The target is coiled-coil-helix-coiled-coil-helix domain-containing protein 7 from Hexapoda.

Target sequence: MFENSADLPKSTNKEERRLIVETASKQTSELNNPCLREQNLSYKCLSDNNYNKDKCIETFANYKACKEFWNKVQADRRMRGIRPSMPRPNERETIKAEYMAKFHSR

Starting minibinder sequence: DDLTIDEIMQLDPDDLIAYVMRKVARKYLELKASGMSEADALKEIGKLRGKTPEQVAQMIKNNPKQFKKELDKLNQ

Here is the predicted structure of the unmutated complex.
């Protein structure tokens, strides 16, 4: 039975432990996942609709498009030797605008 | 079997559905094997997932192939 991880404060309060873990996971996911909002929207749609995928087609499509866009950005930056290949959150709006123009002209 | 929060956050929506249905099917069989009625098993699963028993039943009804797949694995 795990009460805590090594990098989290100890707590015997179940609600407090859940909040601490959820906060840490959110921060890590935000750094690694530029589509976190879109992903959470599709998860919420599933939860709200008893896991009926057919009611969530738009959120799935939006998430997939977001993933495909950032995968292309990451691949292009790797090819150019740019580090990190996945843009940091504070750069994403600027880089998104740059690549939206680039991918539209293709 | 059980994914960490980080691993769950990386799933595509289709993979999340499969993961949730596996968890529901496994718990359903555990509770039924312990002698619990279907109605009581759905109630217990609902408590664990923050859902009513009717919502759990509807989740299963919405994903019948995935639920059956997980049941078949557990009965082998």

All structures and binding outcomes described here are computed predictions, not measurements.

## Variant 1

What D14W, I17L, V20M and M59Y do together is sharply reduce predicted binding. In the starting binder, Asp14 forms a salt bridge with target Lys53, Ile17 rests against target Leu46 and Lys53, and Val20 and Met59 both meet target Tyr51. The variant cannot be placed reliably on the target. Tryptophan cannot supply the lost charge, though any of the substitutions could be responsible. The starting design remains the parent sequence.

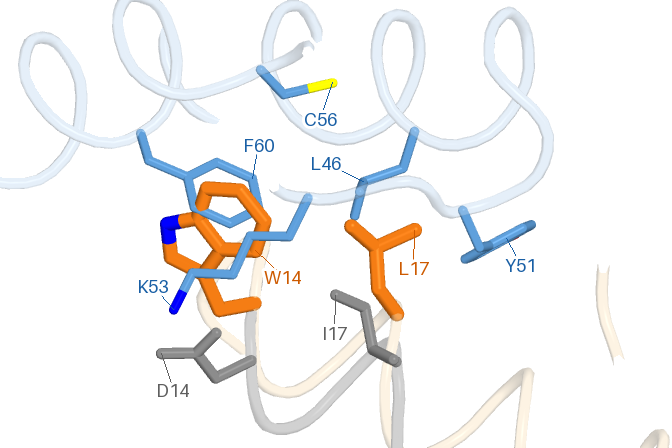
I17L and D14W are laid onto the parent's pose near target Leu46, Lys53 and Phe60, with old side chains gray, new ones orange and target residues blue. The close-ups each come from a single predicted structure, whose polar contacts are dashed; the text follows the consensus of the predictions, so the two can differ.

## Variant 2

Consider P13K, I17V, V20F and Q58F. Relative to the parent sequence, predicted affinity is greatly lowered, and no dependable pose emerges. The parent's Pro13 lies against target Phe60 and Tyr63, and its Gln58 against target Asn50. Adding a charge at position 13, shortening Ile17 and introducing bulky rings may spoil the fit in several places.

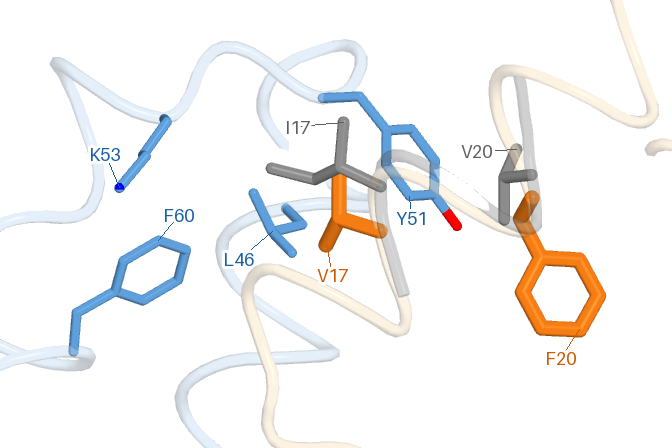
V20F and I17V are overlaid on the parent's pose beside target Leu46, Tyr51 and Lys53.

## Variant 3

Once Q10G, P13V, D15P and Q58E are in the sequence, affinity is expected to be lower. The binder adopts a different pose, in which Val13 keeps proline's contact with target Phe60 but misses Tyr63. Binder Glu58 still meets target Asn50. The glycine and new proline make no lasting contact, but both can destabilize helices, which may contribute.

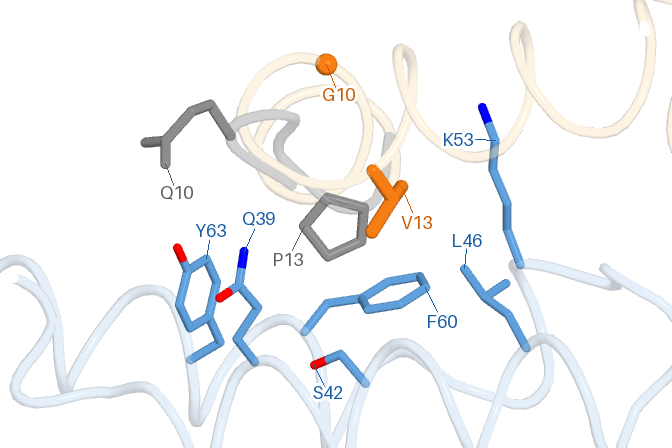
P13V and Q10G appear with target Gln39, Phe60 and Tyr63.

## Variant 4

The combination of L11A, K51F, Q55S and N62T seems to hurt predicted binding badly. The parent uses Lys51 and Asn62 to hydrogen-bond to the target backbone at Ser47 and Asn50, respectively. Phenylalanine's side chain cannot make such a bond, and threonine may be too short, but without a trustworthy pose these remain inferences.

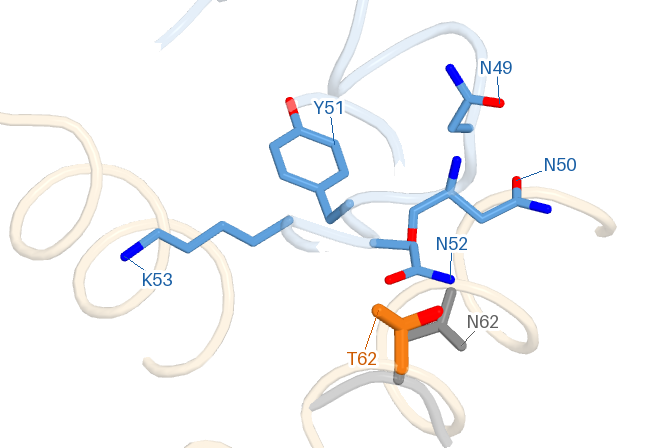
N62T is superimposed on the parent's pose near target Asn50, Tyr51 and Asn52.

## Variant 5

Against the target, the variant with I5Y, Q10H and K47L is predicted to perform better than the parent sequence. Binder Ile5 touches only target Val21. In a shifted pose, Tyr5 lies against target Ser25, Lys26, Ser29 and Leu36 and hydrogen-bonds to Asn40, while its backbone bonds to Ser25. Binder Thr4 and Asp6 gain hydrogen bonds nearby, although Met9 loses its backbone bond to target Gln39.

Tyrosine offers both a broad ring and a polar tip to this mixed surface. It is the likeliest contributor, since binder His10 only grazes the target and Leu47 makes no lasting contact, but it is not tested alone. All three substitutions enter the parent sequence.

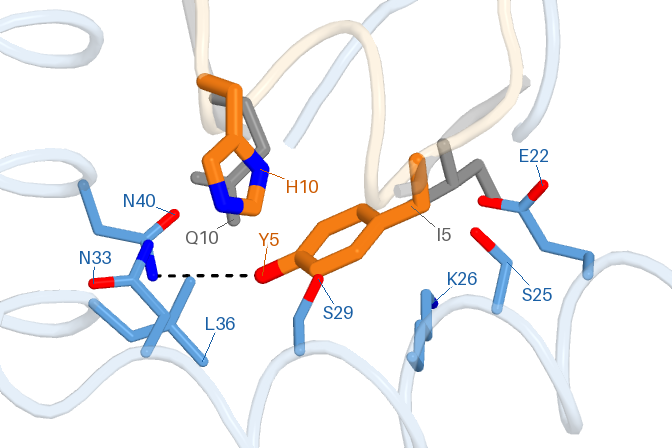
I5Y and Q10H are shown with target Ser25, Ser29, Leu36 and Asn40, the old binder laid onto the new pose.

## Variant 6

In terms of predicted binding, the set Y5K, D6N, K51Q and N62D is a large step backward. The pose shifts, binder positions 5 and 6 disengage, and Gln51 lacks lysine's bonds to target Ser47. Binder Asp62 still touches target Asn52 but loses the bond to the Asn50 backbone, plausibly because aspartate lacks asparagine's hydrogen-bond donor.

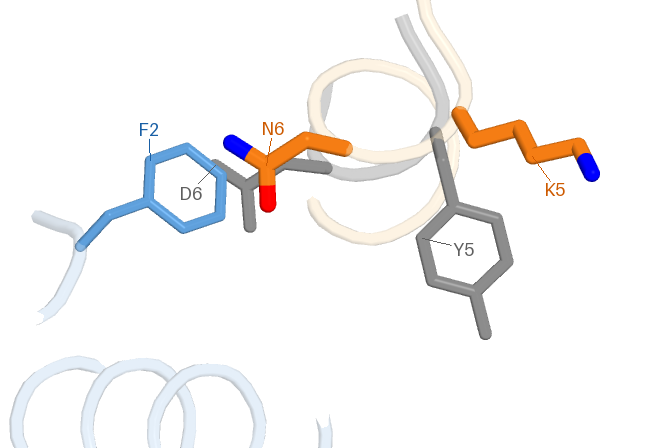
Y5K and D6N are shown with target Phe2, the old binder laid onto the new pose.

## Variant 7

What D6H, M9W, V20M and G50Q do, basically, is reduce modelled binding. The parent's flexible Met9 nestles among target Phe2, Leu36, Gln39, Asn40 and Tyr43. The bulkier Trp9 meets target Lys67 instead, and the shifted binder loses its hydrogen bonds to target Ser25 and Ser29. Binder Met20 still reaches target Tyr51, so the trouble may lie mainly in the binder's first helix.

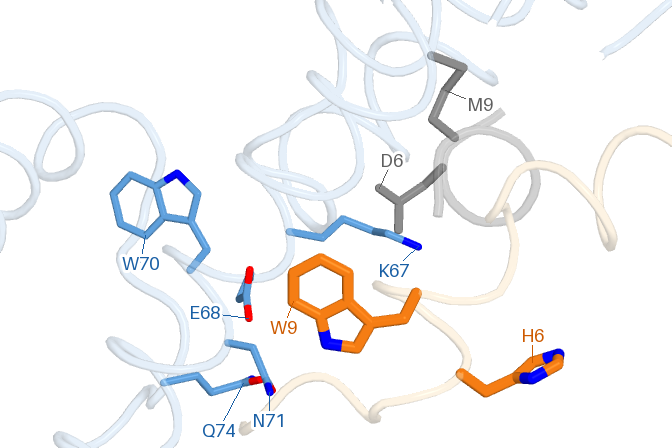
M9W and D6H are shown with target Lys67, Trp70 and Asn71, the old binder laid onto the new pose.

## Variant 8

Consider Y5E, P13A, L16Y and K51M. Relative to the parent sequence, computed affinity is raised. Binder Ala13 keeps target Phe60 and adds Lys53, while Tyr16 keeps target Tyr43 and exchanges Phe2 for Leu46. As the pose shifts, the backbones of binder Met9 and Leu11 gain hydrogen bonds to target Lys67.

There are costs: binder Glu5 retains only a hydrogen bond to target Ser29, Thr4 and Asp6 lose their bonds, and Met51 gives up those to target Ser47. A small residue at 13 and an aromatic at 16 may seat the second helix well enough to compensate. All four substitutions are carried forward.

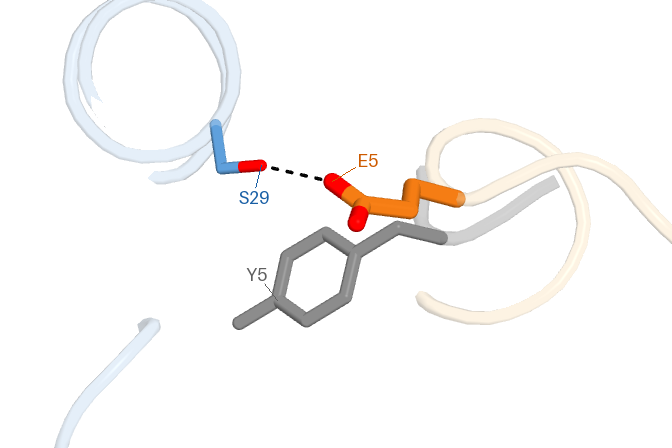
Y5E is shown with target Ser29, the old binder laid onto the new pose.

## Variant 9

Once A13W, Y16W, V20I and Q58L are in the sequence, predicted affinity is much lower. Binder Trp13 adds a contact with target Ile57, and Ile20 and Leu58 keep their predecessors' partners. However, binder Trp16 misses target Leu46, and the backbone bonds to target Lys67 disappear. The larger rings may prevent close seating.

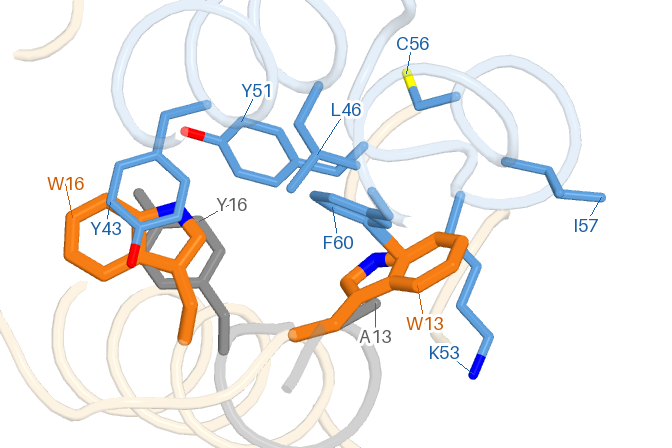
A13W and Y16W appear with target Tyr43, Leu46, Ile57 and Phe60.

## Variant 10

The change to E5V, D6V, A13L and D14V seems to hurt greatly in the prediction. Binder position 5 loses its hydrogen bond to target Ser29, and position 14 its salt bridge to target Lys53. In a different pose, binder Val14 lies among target Ser42, Tyr43, Phe60 and Tyr63, while Leu13 makes only glancing contact. The polar pairings may set an orientation that hydrophobic packing alone does not.

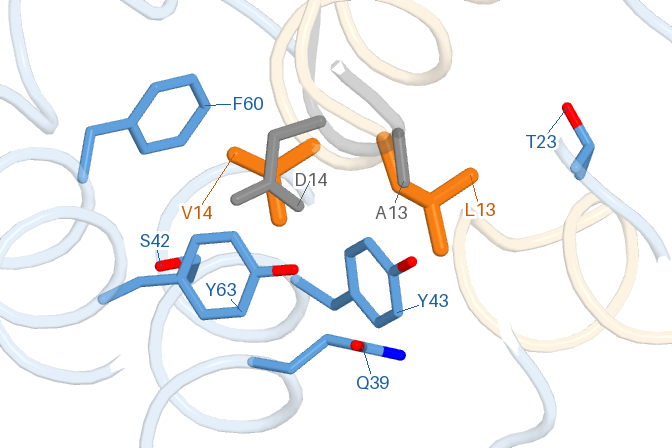
D14V and A13L are shown with target Tyr43, Phe60 and Tyr63, the old binder laid onto the new pose.

## Variant 11

Against the target, the variant with D6T, I8L, D15G and R49M is modelled as performing better than the parent sequence. The contacts do not explain why. Binder positions 6 and 15 have no stable partner before or after, position 49 still only brushes target Tyr51, and Leu8 touches target Tyr43 more lightly than isoleucine does. Binder Glu5 trades its bond to target Ser29 for one to Asn33. This variant becomes the parent sequence.

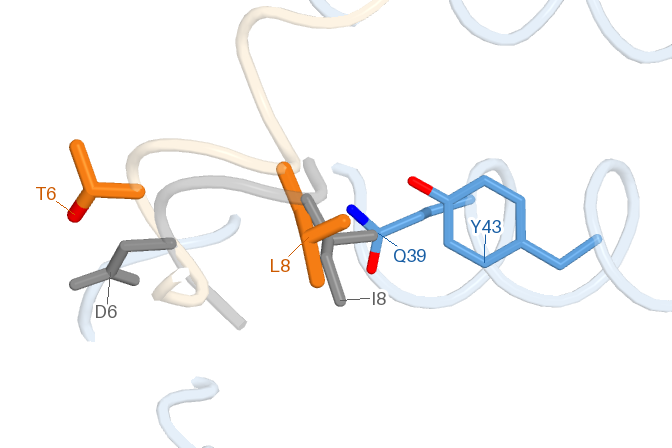
I8L and D6T are shown with target Gln39 and Tyr43, the old binder laid onto the new pose.

## Variant 12

In terms of computed binding, the set D2E, D12N, Y19Q and N62L is a major step backward. Binder Asp12 only skims target Phe60, whereas Asn12 hydrogen-bonds to target Gln39, Ser42 and Tyr43. Yet binder Leu62 cannot bond to the target's Asn50 backbone, and the shifted pose loses bonds to target Asn33 and Lys67. The new bonds apparently do not repay these losses.

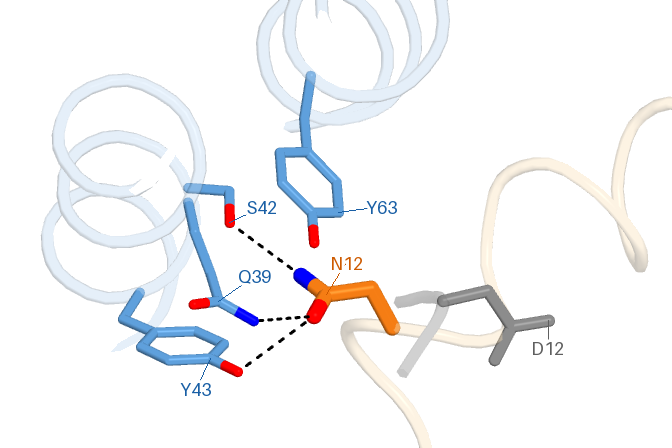
D12N appears with target Gln39, Ser42, Tyr43 and Tyr63.

## Variant 13

What E5L, L8I, A13W and N62T do is reduce predicted binding by a wide margin. The binder docks differently, with Leu5 and Ile8 near target Lys67 and Trp13 spreading over target Leu46, Lys53, Cys56, Ile57 and Phe60. The hydrogen bonds from binder Glu5 and Asn62 are gone. Again, extra packing seems a poor replacement for directional contacts.

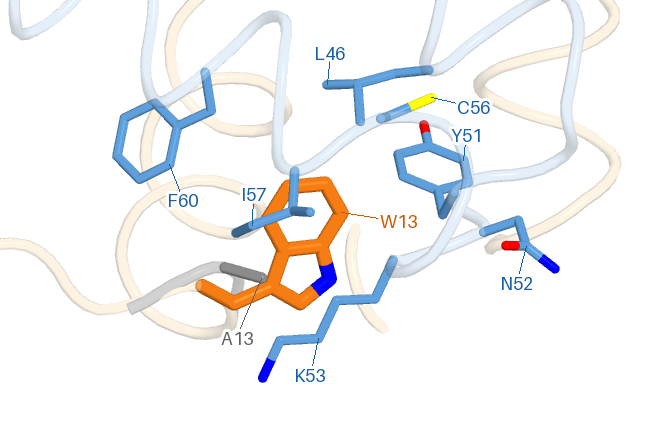
A13W is shown with target Leu46, Lys53, Ile57 and Phe60, the old binder laid onto the new pose.

## Variant 14

Consider D2N, L11F, Y16W and K27H. Relative to the parent sequence, expected affinity is steeply lowered. In a changed pose, binder Phe11 rests on target Gln39, Tyr43 and Tyr63 without the backbone bond to Lys67, and binder His27 meets the target's Leu8. Binder Trp16 again misses target Leu46, suggesting that tyrosine fits this spot better.

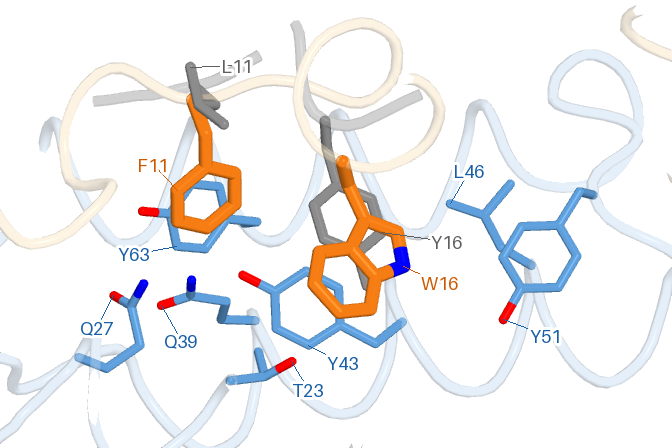
L11F and Y16W appear with target Gln39, Tyr43, Leu46 and Tyr63.

## Variant 15

Once L11F, Y16I, I17Q and Y19N are in the sequence, modelled affinity is far lower, and no reliable pose is found. The parent's Tyr16 and Ile17 together cover target Tyr43, Leu46 and Lys53. Removing the ring and making its neighbor polar probably weakens this patch, though the other substitutions may contribute.

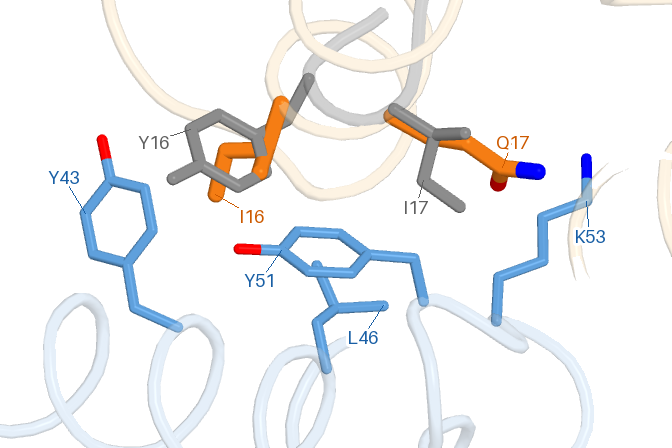
I17Q and Y16I appear with target Tyr43, Leu46, Tyr51 and Lys53.

## Variant 16

The combination of D2E, L48I, M59K and N62K seems to hurt predicted binding severely. Binder Lys59 bonds to the target's Asn50 backbone but gives up methionine's packing against target Tyr51. Binder Lys62 disengages, and Gln55, Gln58 and Asn63 lose their hold on the same target loop. That loop appears to prefer the original neutral side chains.

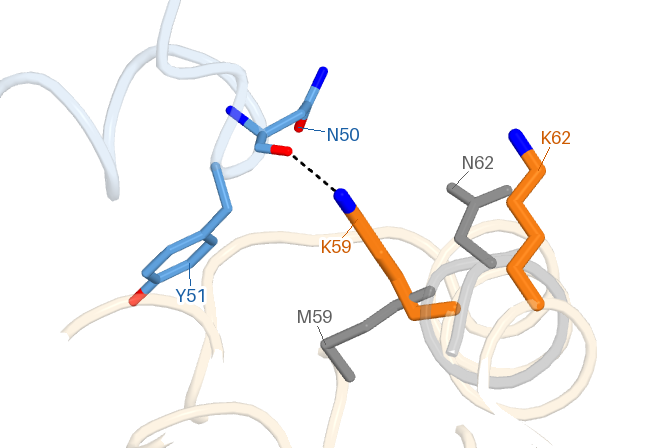
N62K and M59K are shown with target Asn50 and Tyr51, the old binder laid onto the new pose.

## Variant 17

Against the target, the variant with M9L, I17V and L48Y is predicted to perform far worse than the parent sequence. Binder position 9 leaves target Asn32, Asn33 and Lys67 for Lys64, and the shorter Val17 keeps target Leu46 but not Lys53. Binder Tyr48 makes no lasting contact, although it could disturb the fold. Even conservative substitutions may be enough to shift this interface.

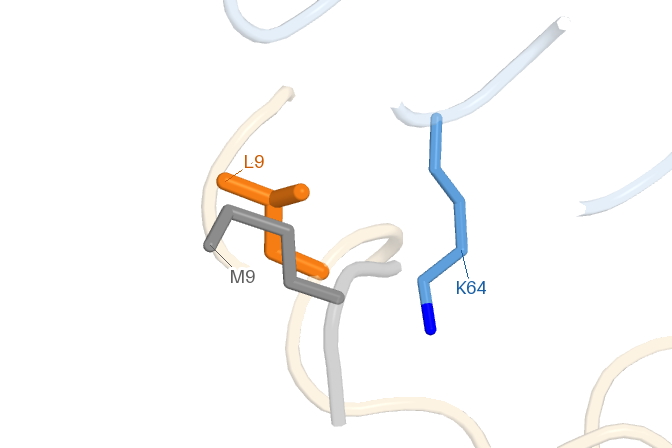
M9L is shown with target Lys64, the old binder laid onto the new pose.

## What the target favors

The best design is variant 11, predicted to bind far better than the start. It carries I5E, D6T, I8L, Q10H, P13A, D15G, L16Y, K47L, R49M and K51M.

Final sequence: DDLTETELMHLDADGYIAYVMRKVARKYLELKASGMSEADALKEIGLLMGMTPEQVAQMIKNNPKQFKKELDKLNQ

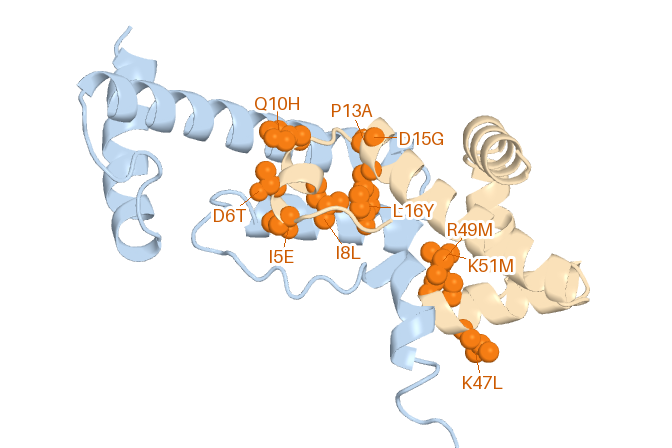
The final complex has the target in pale blue and the binder in pale orange, with side chains that differ from the start as orange spheres.

Because every variant combines substitutions, preferences at single positions are inferred. On the binder's second helix, the predictions favor a small Ala13 against target Lys53 and Phe60, an acidic Asp14 paired with target Lys53, and Tyr16 across target Tyr43 and Leu46. The binder's branched hydrophobic Ile17 and Val20 complete this face against target Leu46, Lys53 and Tyr51.

At the target's Asn50 to Asn52 loop, they favor neutral binder side chains: Met59 for packing on target Tyr51, Gln55 and Gln58 beside target Asn50, and Asn62 and Asn63 for hydrogen bonds to the target backbone. Near the binder's N terminus, they favor a hydrogen-bonding residue at position 5, here glutamate reaching target Asn33 and Gln39, along with Met9 and Leu11, whose backbones engage target Lys67.

The predictions disfavor variants that put a bulky residue at binder position 13 or tryptophan at 16, remove the charge at 14, or replace Met9, Leu11, Ile17, Val20, Met59 or Asn62. They also argue against adding hydrophobic bulk at the expense of the salt bridge or the hydrogen bonds to the target loop.